Target, the KTSC domain-containing protein from Nakamurella panacisegetis: MLPAMQRHRVVSTTVASVGYDDRTAVLQIEFVQGQVYEYFMVPASVFHGLMKAASPGRFFGEFIRDKFRFRAL

Starting design, an 89-residue minibinder: SLTNELVDVFMEFREKPSIEIVKKAVKLSDKIPDTGENSLAINKNMATVIKELLNQIPKEDKKNRKELKKLLKKYQKRIKKLRKKLAQQ

A model of the two together, with the target as the first chain:
Amino acid sequence: MLPAMQRHRVVSTTVASVGYDDRTAVLQIEFVQGQVYEYFMVPASVFHGLMKAASPGRFFGEFIRDKFRFRAL
Amino acid sequence: SLTNELVDVFMEFREKPSIEIVKKAVKLSDKIPDTGENSLAINKNMATVIKELLNQIPKEDKKNRKELKKLLKKYQKRIKKLRKKLAQQ
């Protein structure tokens, strides 16, 4: 059984927390409204870019939202 | 897209691991160009599903275990090569 992915809180008006599993390239994003989504096949550079972004919400909209297959948790 | 189809196969594997699903993933992954960071993510996922299946296959099934170990080494070599290439950029 795989361990649960841990998420870390971020400073953002849109994104509450972010988790990344380098083994599977799965990115989890919790939004401040409570929704959690998993994004698949997300390169590590995109995850690192999200963590470095001045606006995680803007970065998500521009580079993640419409670029990767996802599911709601 | 072929990448999205491969993601669907990986999701299918998580629900019902089997060598047939791994073979389906191999076939799809071979059609995707081995370039850039997307290739690294694909090869990482391939290595992960093969490792998970090896953990579930009886040790007595030497034929399937040998095939899966050979596949795993192939993807692990690709991961190392891709990481080295990306680090040089």

The site on the target combines nonpolar and charged surface. It includes strand residue F40 and the adjoining loop M41–P43, which leads into helical A44 and S45, as well as the loop D22–T24 and strand residues A25 and V26. E38, R69 and R71 add further charges. All structures and outcomes described here are computational predictions that have not been tested experimentally. The model cannot place the starting design on the target with confidence.

The first variant, M11→L + N38→L, ranks better than the start and becomes the running best. The binder now takes up a defined position, with L11 in helix 1 lying against target F40 and R71, and L38 in helix 3 grazing target M41. Leucine plausibly suits both nonpolar neighborhoods, but the gain cannot be assigned to either substitution alone.

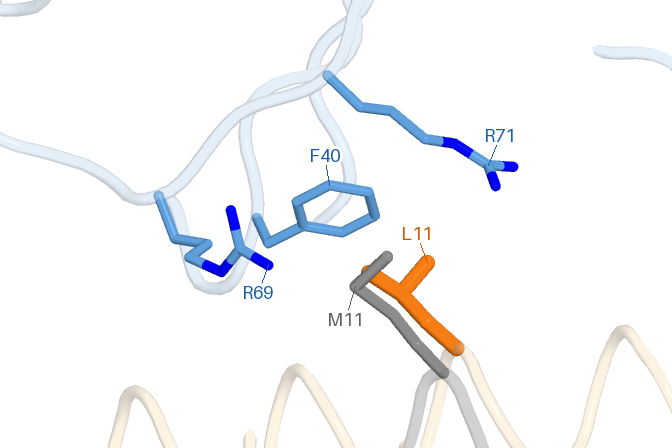
Binder M11→L beside target F40, R69 and R71, with the old side chain in gray, the new one in orange and the target's residues in blue. Here and below, any dashes link polar atoms that lie close in one sampled model; only those that persist from model to model count as bonds in the text.

N4→Y + K44→A is predicted to impair binding and is dropped. In the running best, binder N4 brushes target R69, while K44 lies along target D22 and R23, forming both a salt bridge and a hydrogen bond to the backbone of D22. The variant has no reliable placement. Alanine can make neither polar interaction, which may explain the loss, although the tyrosine could also contribute.

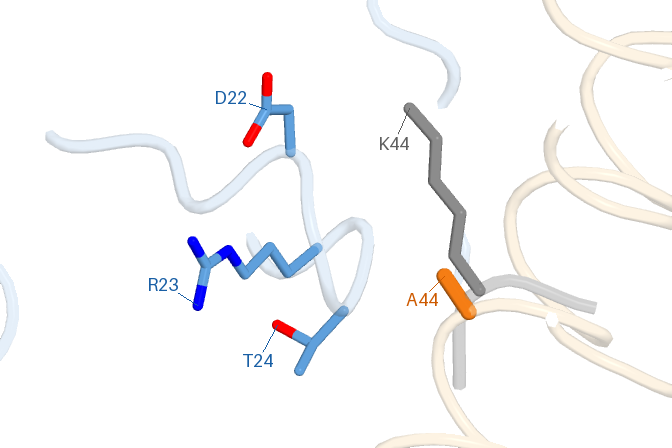
Binder K44→A, shown with target D22, R23 and T24.

The calculation disfavors N4→E + Q56→E. Binder Q56 has no persistent partner on the target and N4 only a marginal contact with target R69, yet the variant no longer docks convincingly. These sparse contacts do not explain the result, particularly as a glutamate might be expected to suit a nearby arginine.

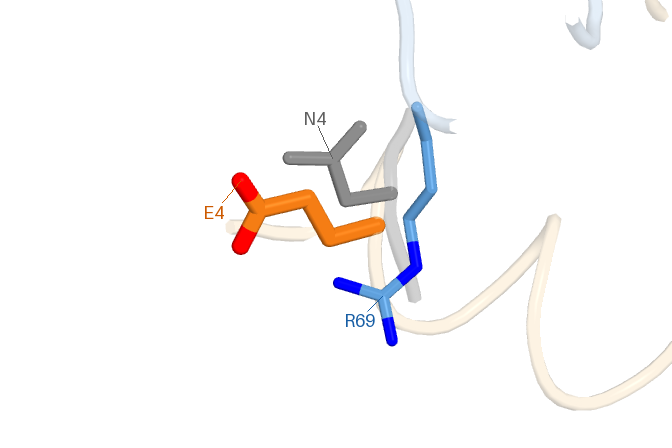
Binder N4→E next to target R69.

L38→I ranks about level with the running best, so leucine stays. The β-branched isoleucine exchanges a glancing contact with target M41 for a fuller one with target P43, apparently an even trade between nonpolar partners.

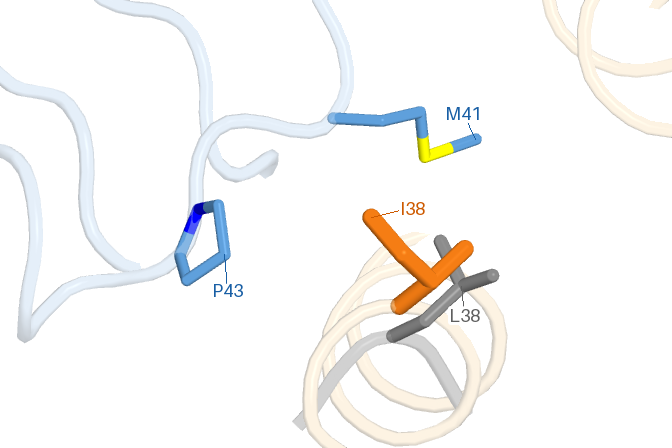
Binder L38→I with target M41 and P43.

With N45→V, the design is far more likely to bind, by the model, and the substitution is carried forward. Binder N45, in helix 3, rests on target T24 and hydrogen-bonds to its backbone. Valine gives up that bond, keeps the T24 contact and also reaches target M41. Nearby, binder T48 gains a hydrogen bond to the backbone of target R23, while K44 loses its bond to the backbone of target D22. A compact nonpolar side chain probably fits between threonine and methionine better than an amide, which is costly to withdraw from water.

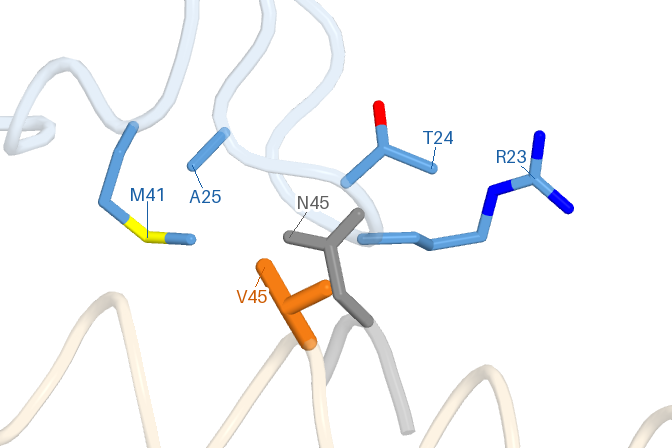
Binder N45→V among target R23, T24, A25 and M41.

Repeated in the V45 background, L38→I is expected neither to help nor to hurt and is not retained. Leucine here skims target M41 and P43, whereas isoleucine settles against P43. As before, closer contact with the proline brings no evident advantage.

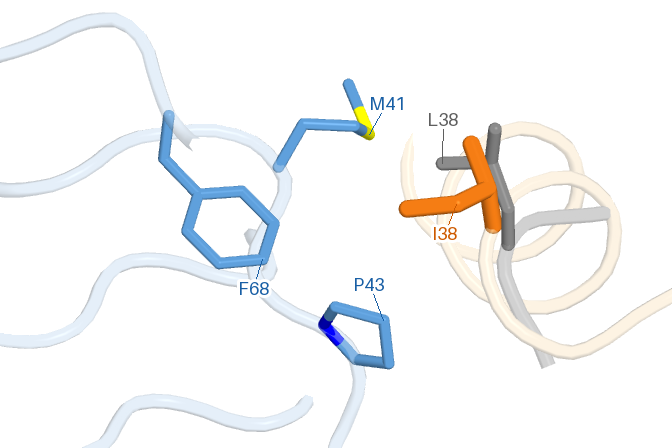
Binder L38→I, with target M41, P43 and F68 drawn.

E37→L ranks far worse than the running best. Glutamate and leucine at this helix 3 position both meet target P43 and S45, so the local contacts do not account for the drop. Further along the helix, binder K44 no longer lies closely against target D22. One possible reading is that the substitution disturbs how helix 3 sits on the site.

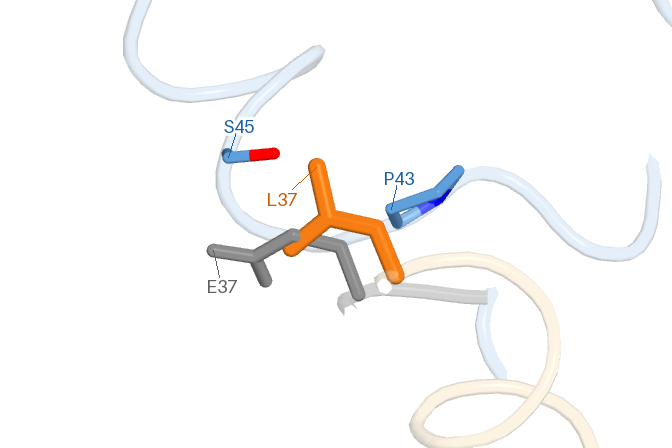
Binder E37→L alongside target P43 and S45.

L38→E leaves predicted binding essentially unchanged, and the running best stands. The glutamate keeps a faint contact with target P43 and loses leucine's equally faint one with M41. That a charge is tolerated as readily as isoleucine suggests that binder position 38 sits at the rim of the interface, with access to water.

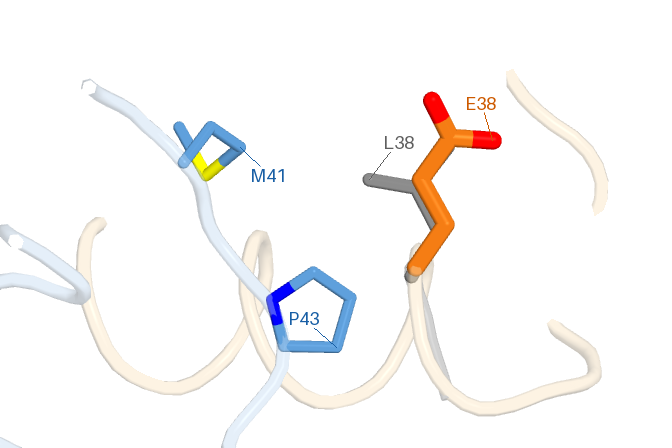
Binder L38→E near target M41 and P43.

N4→Q + V45→E is strongly disfavored by the calculation. Before the change, binder V45 sits against target T24 and M41 and N4 just reaches target R69; afterwards, the model finds no dependable arrangement of the complex. Burying a carboxylate in the valine's place is the likelier cause, given the earlier gain at position 45, but the effect of the glutamine is not separated from it.

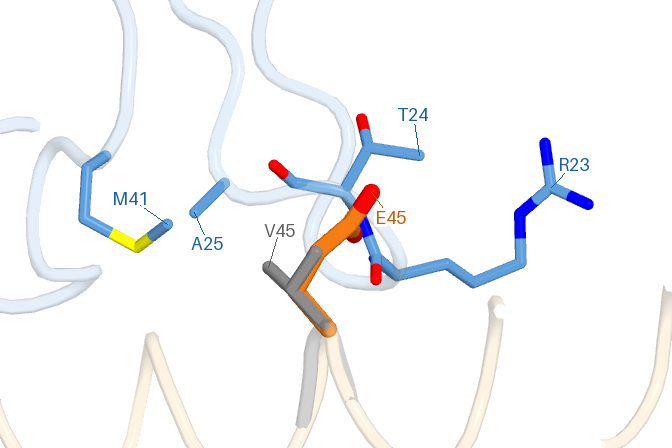
Binder V45→E, overlaid on the earlier design's pose, with target R23, T24, A25 and M41.

F10→Y is predicted to improve binding and joins the running best. In helix 1, the phenylalanine contacts target M41, whereas the tyrosine lies against target T24 and F40. Binder N4 also gains a backbone hydrogen bond with target R69. Binder R14 loses a salt bridge to target E38 but escapes a close approach to the like-charged target R71. The hydroxyl may favor a ring position beside the partly polar threonine, although no hydrogen bond from it to the target is seen.

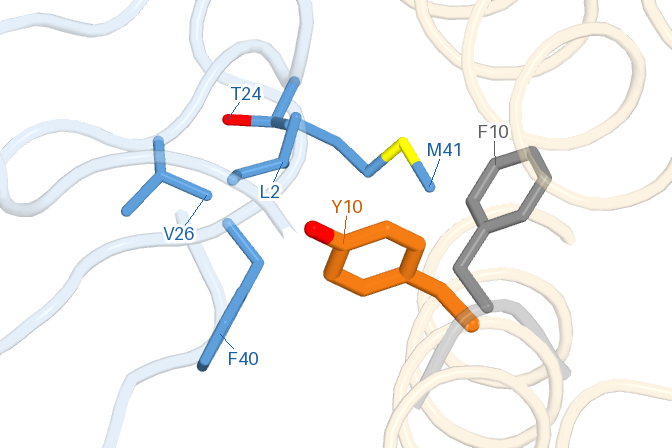
Binder F10→Y with target L2, T24, V26, F40 and M41.

E67→T makes no appreciable difference to the ranking and is not kept. Binder position 67 lies in helix 4, where neither side chain makes lasting contact with the target, consistent with a neutral result.

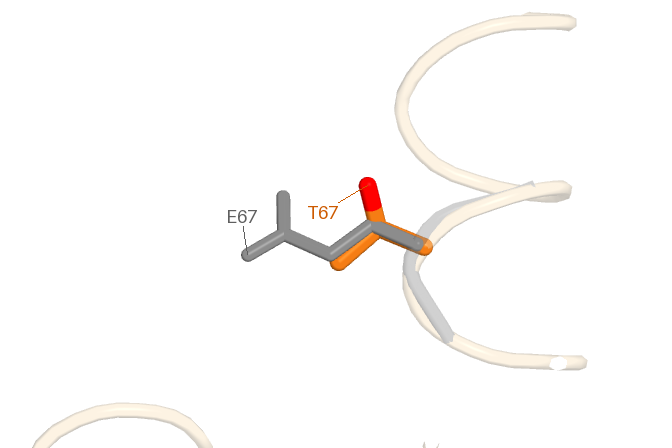
Binder E67→T, with no target residue near enough to be drawn.

S29→R + E52→V ranks better, and both substitutions are carried forward. Binder position 29, in helix 2, has no regular target contact before or after. In helix 3, E52 lightly touches target L2, and valine does not maintain that contact. Meanwhile, the salt bridge between binder R14 and target E38 returns. The benefit therefore seems indirect, perhaps arising from the more positive net charge or a small shift of the helices, and neither substitution can be singled out.

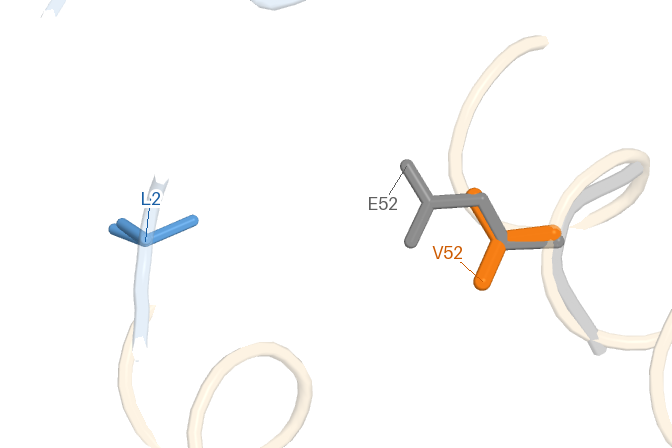
Binder E52→V and target L2.

N4→Y + Y10→W makes the design less likely to bind, by the model. Binder Y4 preserves both the contact and the backbone hydrogen bond that asparagine makes with target R69. W10 leaves target T24 and F40 for M41, and binder V45 picks up a contact with target A25. The larger indole may not fit where the tyrosine ring does, though a cost from Y4 cannot be excluded.

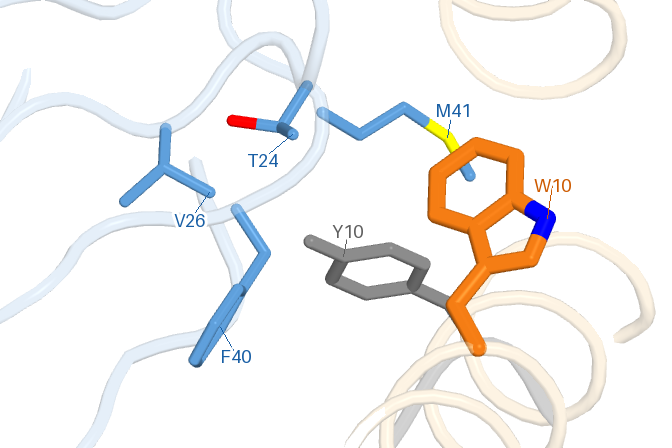
Binder Y10→W amid target T24, V26, F40 and M41.

L6→W is expected to hurt binding severely. Both side chains contact target M41 from helix 1, so the contacts alone offer no explanation. Tryptophan is much bulkier than leucine and may crowd the methionine or strain the packing of the binder's own helices.

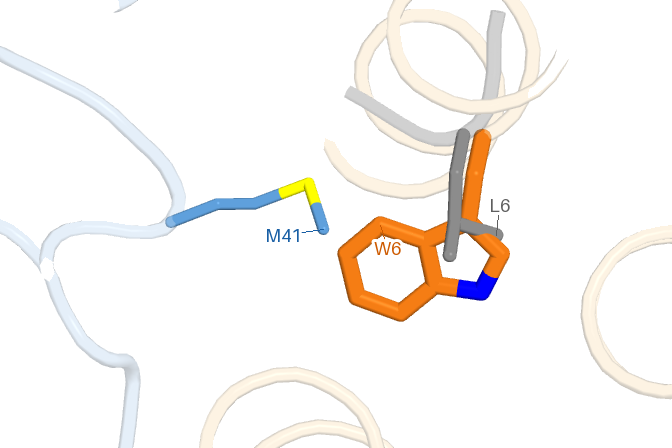
Binder L6→W beside target M41.

L11→Q ranks worse, and leucine is retained. Glutamine still meets target F40 but not R71, and binder T3 loses its contact with target M41. A polar amide is probably a poorer match for the phenyl ring and the aliphatic stretch of the arginine, loosening the fit of helix 1.

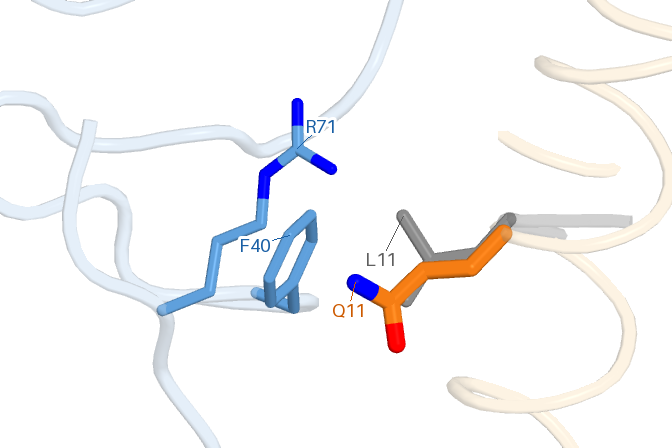
Binder L11→Q with target F40 and R71.

The calculation is indifferent to D8→S, so aspartate remains. The salt bridge from binder D8 to target R69 gives way to a hydrogen bond from serine to the same residue. A neutral polar partner thus appears to serve about as well as a charged one here.

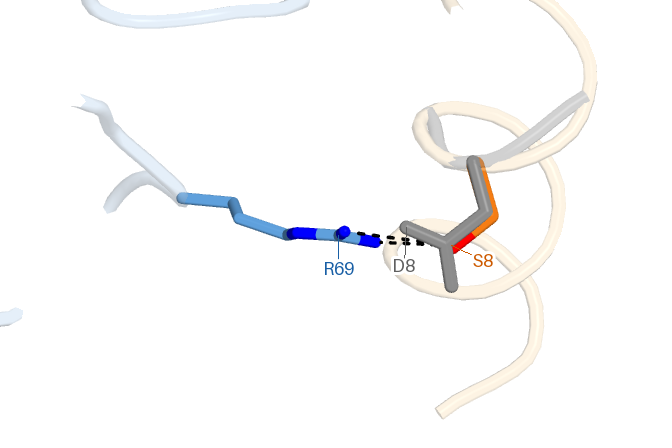
Binder D8→S next to target R69.

L6→P + K44→R is predicted to impair binding greatly and is discarded. In the running best, binder L6 contacts target M41 and K44 forms a salt bridge with target D22; the variant cannot be positioned with any certainty. Proline lacks the backbone NH needed for helical hydrogen bonding and probably distorts helix 1. Arginine conserves the charge at position 44, but its effect is not tested separately.

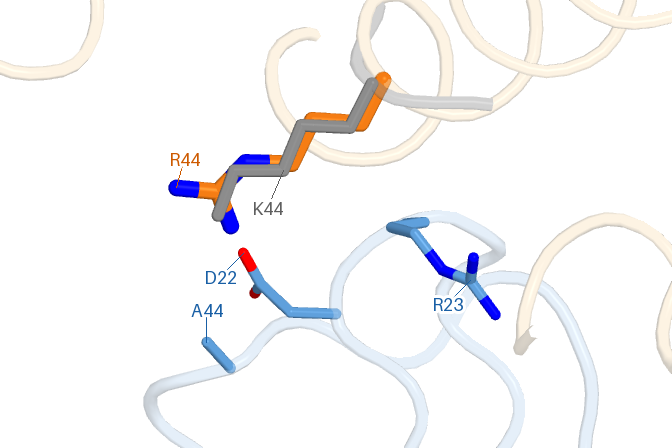
Binder K44→R, overlaid on the earlier design's pose, with target D22, R23 and A44.

The best design overall carries F10→Y + M11→L + S29→R + N38→L + N45→V + E52→V. It ranks far better than the start, and its interface, formed by helices 1 and 3, is predicted with confidence.

Final design: SLTNELVDVYLEFREKPSIEIVKKAVKLRDKIPDTGELSLAINKVMATVIKVLLNQIPKEDKKNRKELKKLLKKYQKRIKKLRKKLAQQ

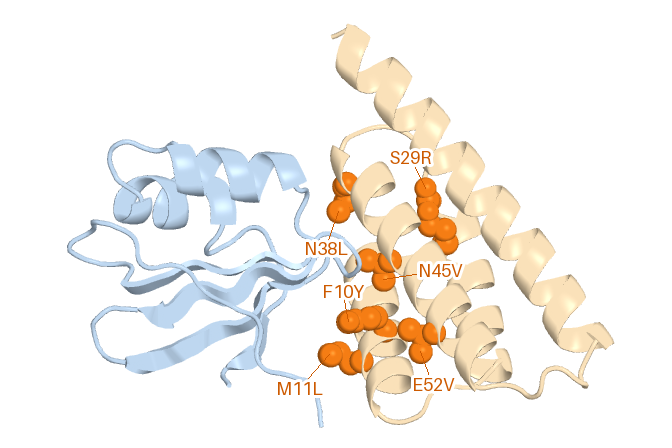
The whole final complex, with the target in pale blue, the binder in pale orange and the side chains that differ from the start as orange spheres.

The predictions favor a binder that covers target T24, F40 and M41 with closely fitting, largely nonpolar side chains. Single substitutions support a compact valine at binder position 45 against T24, a tyrosine at 10 spanning T24 and F40, and leucine over glutamine at 11 against F40 and R71. Binder T3, L6, V7, L38 and I42 surround target M41. Of these, position 6 strongly prefers leucine to tryptophan, while position 38 also accepts isoleucine or glutamate.

Polar contacts border this patch in the model. Binder K44 pairs with target D22, R14 with target E38 and D8 with target R69, although serine suffices at position 8. Backbone hydrogen bonds link binder T48 to target R23 and binder N4 to target R69. Binder position 37, beside target P43, strongly favors glutamate over leucine, so added hydrophobicity is not rewarded everywhere. The calculation argues against excess bulk at binder position 6 and polar amides at 11 and 45. On the weaker evidence of paired substitutions, it also argues against proline at 6, tryptophan at 10, alanine at 44 and a negative charge at 45.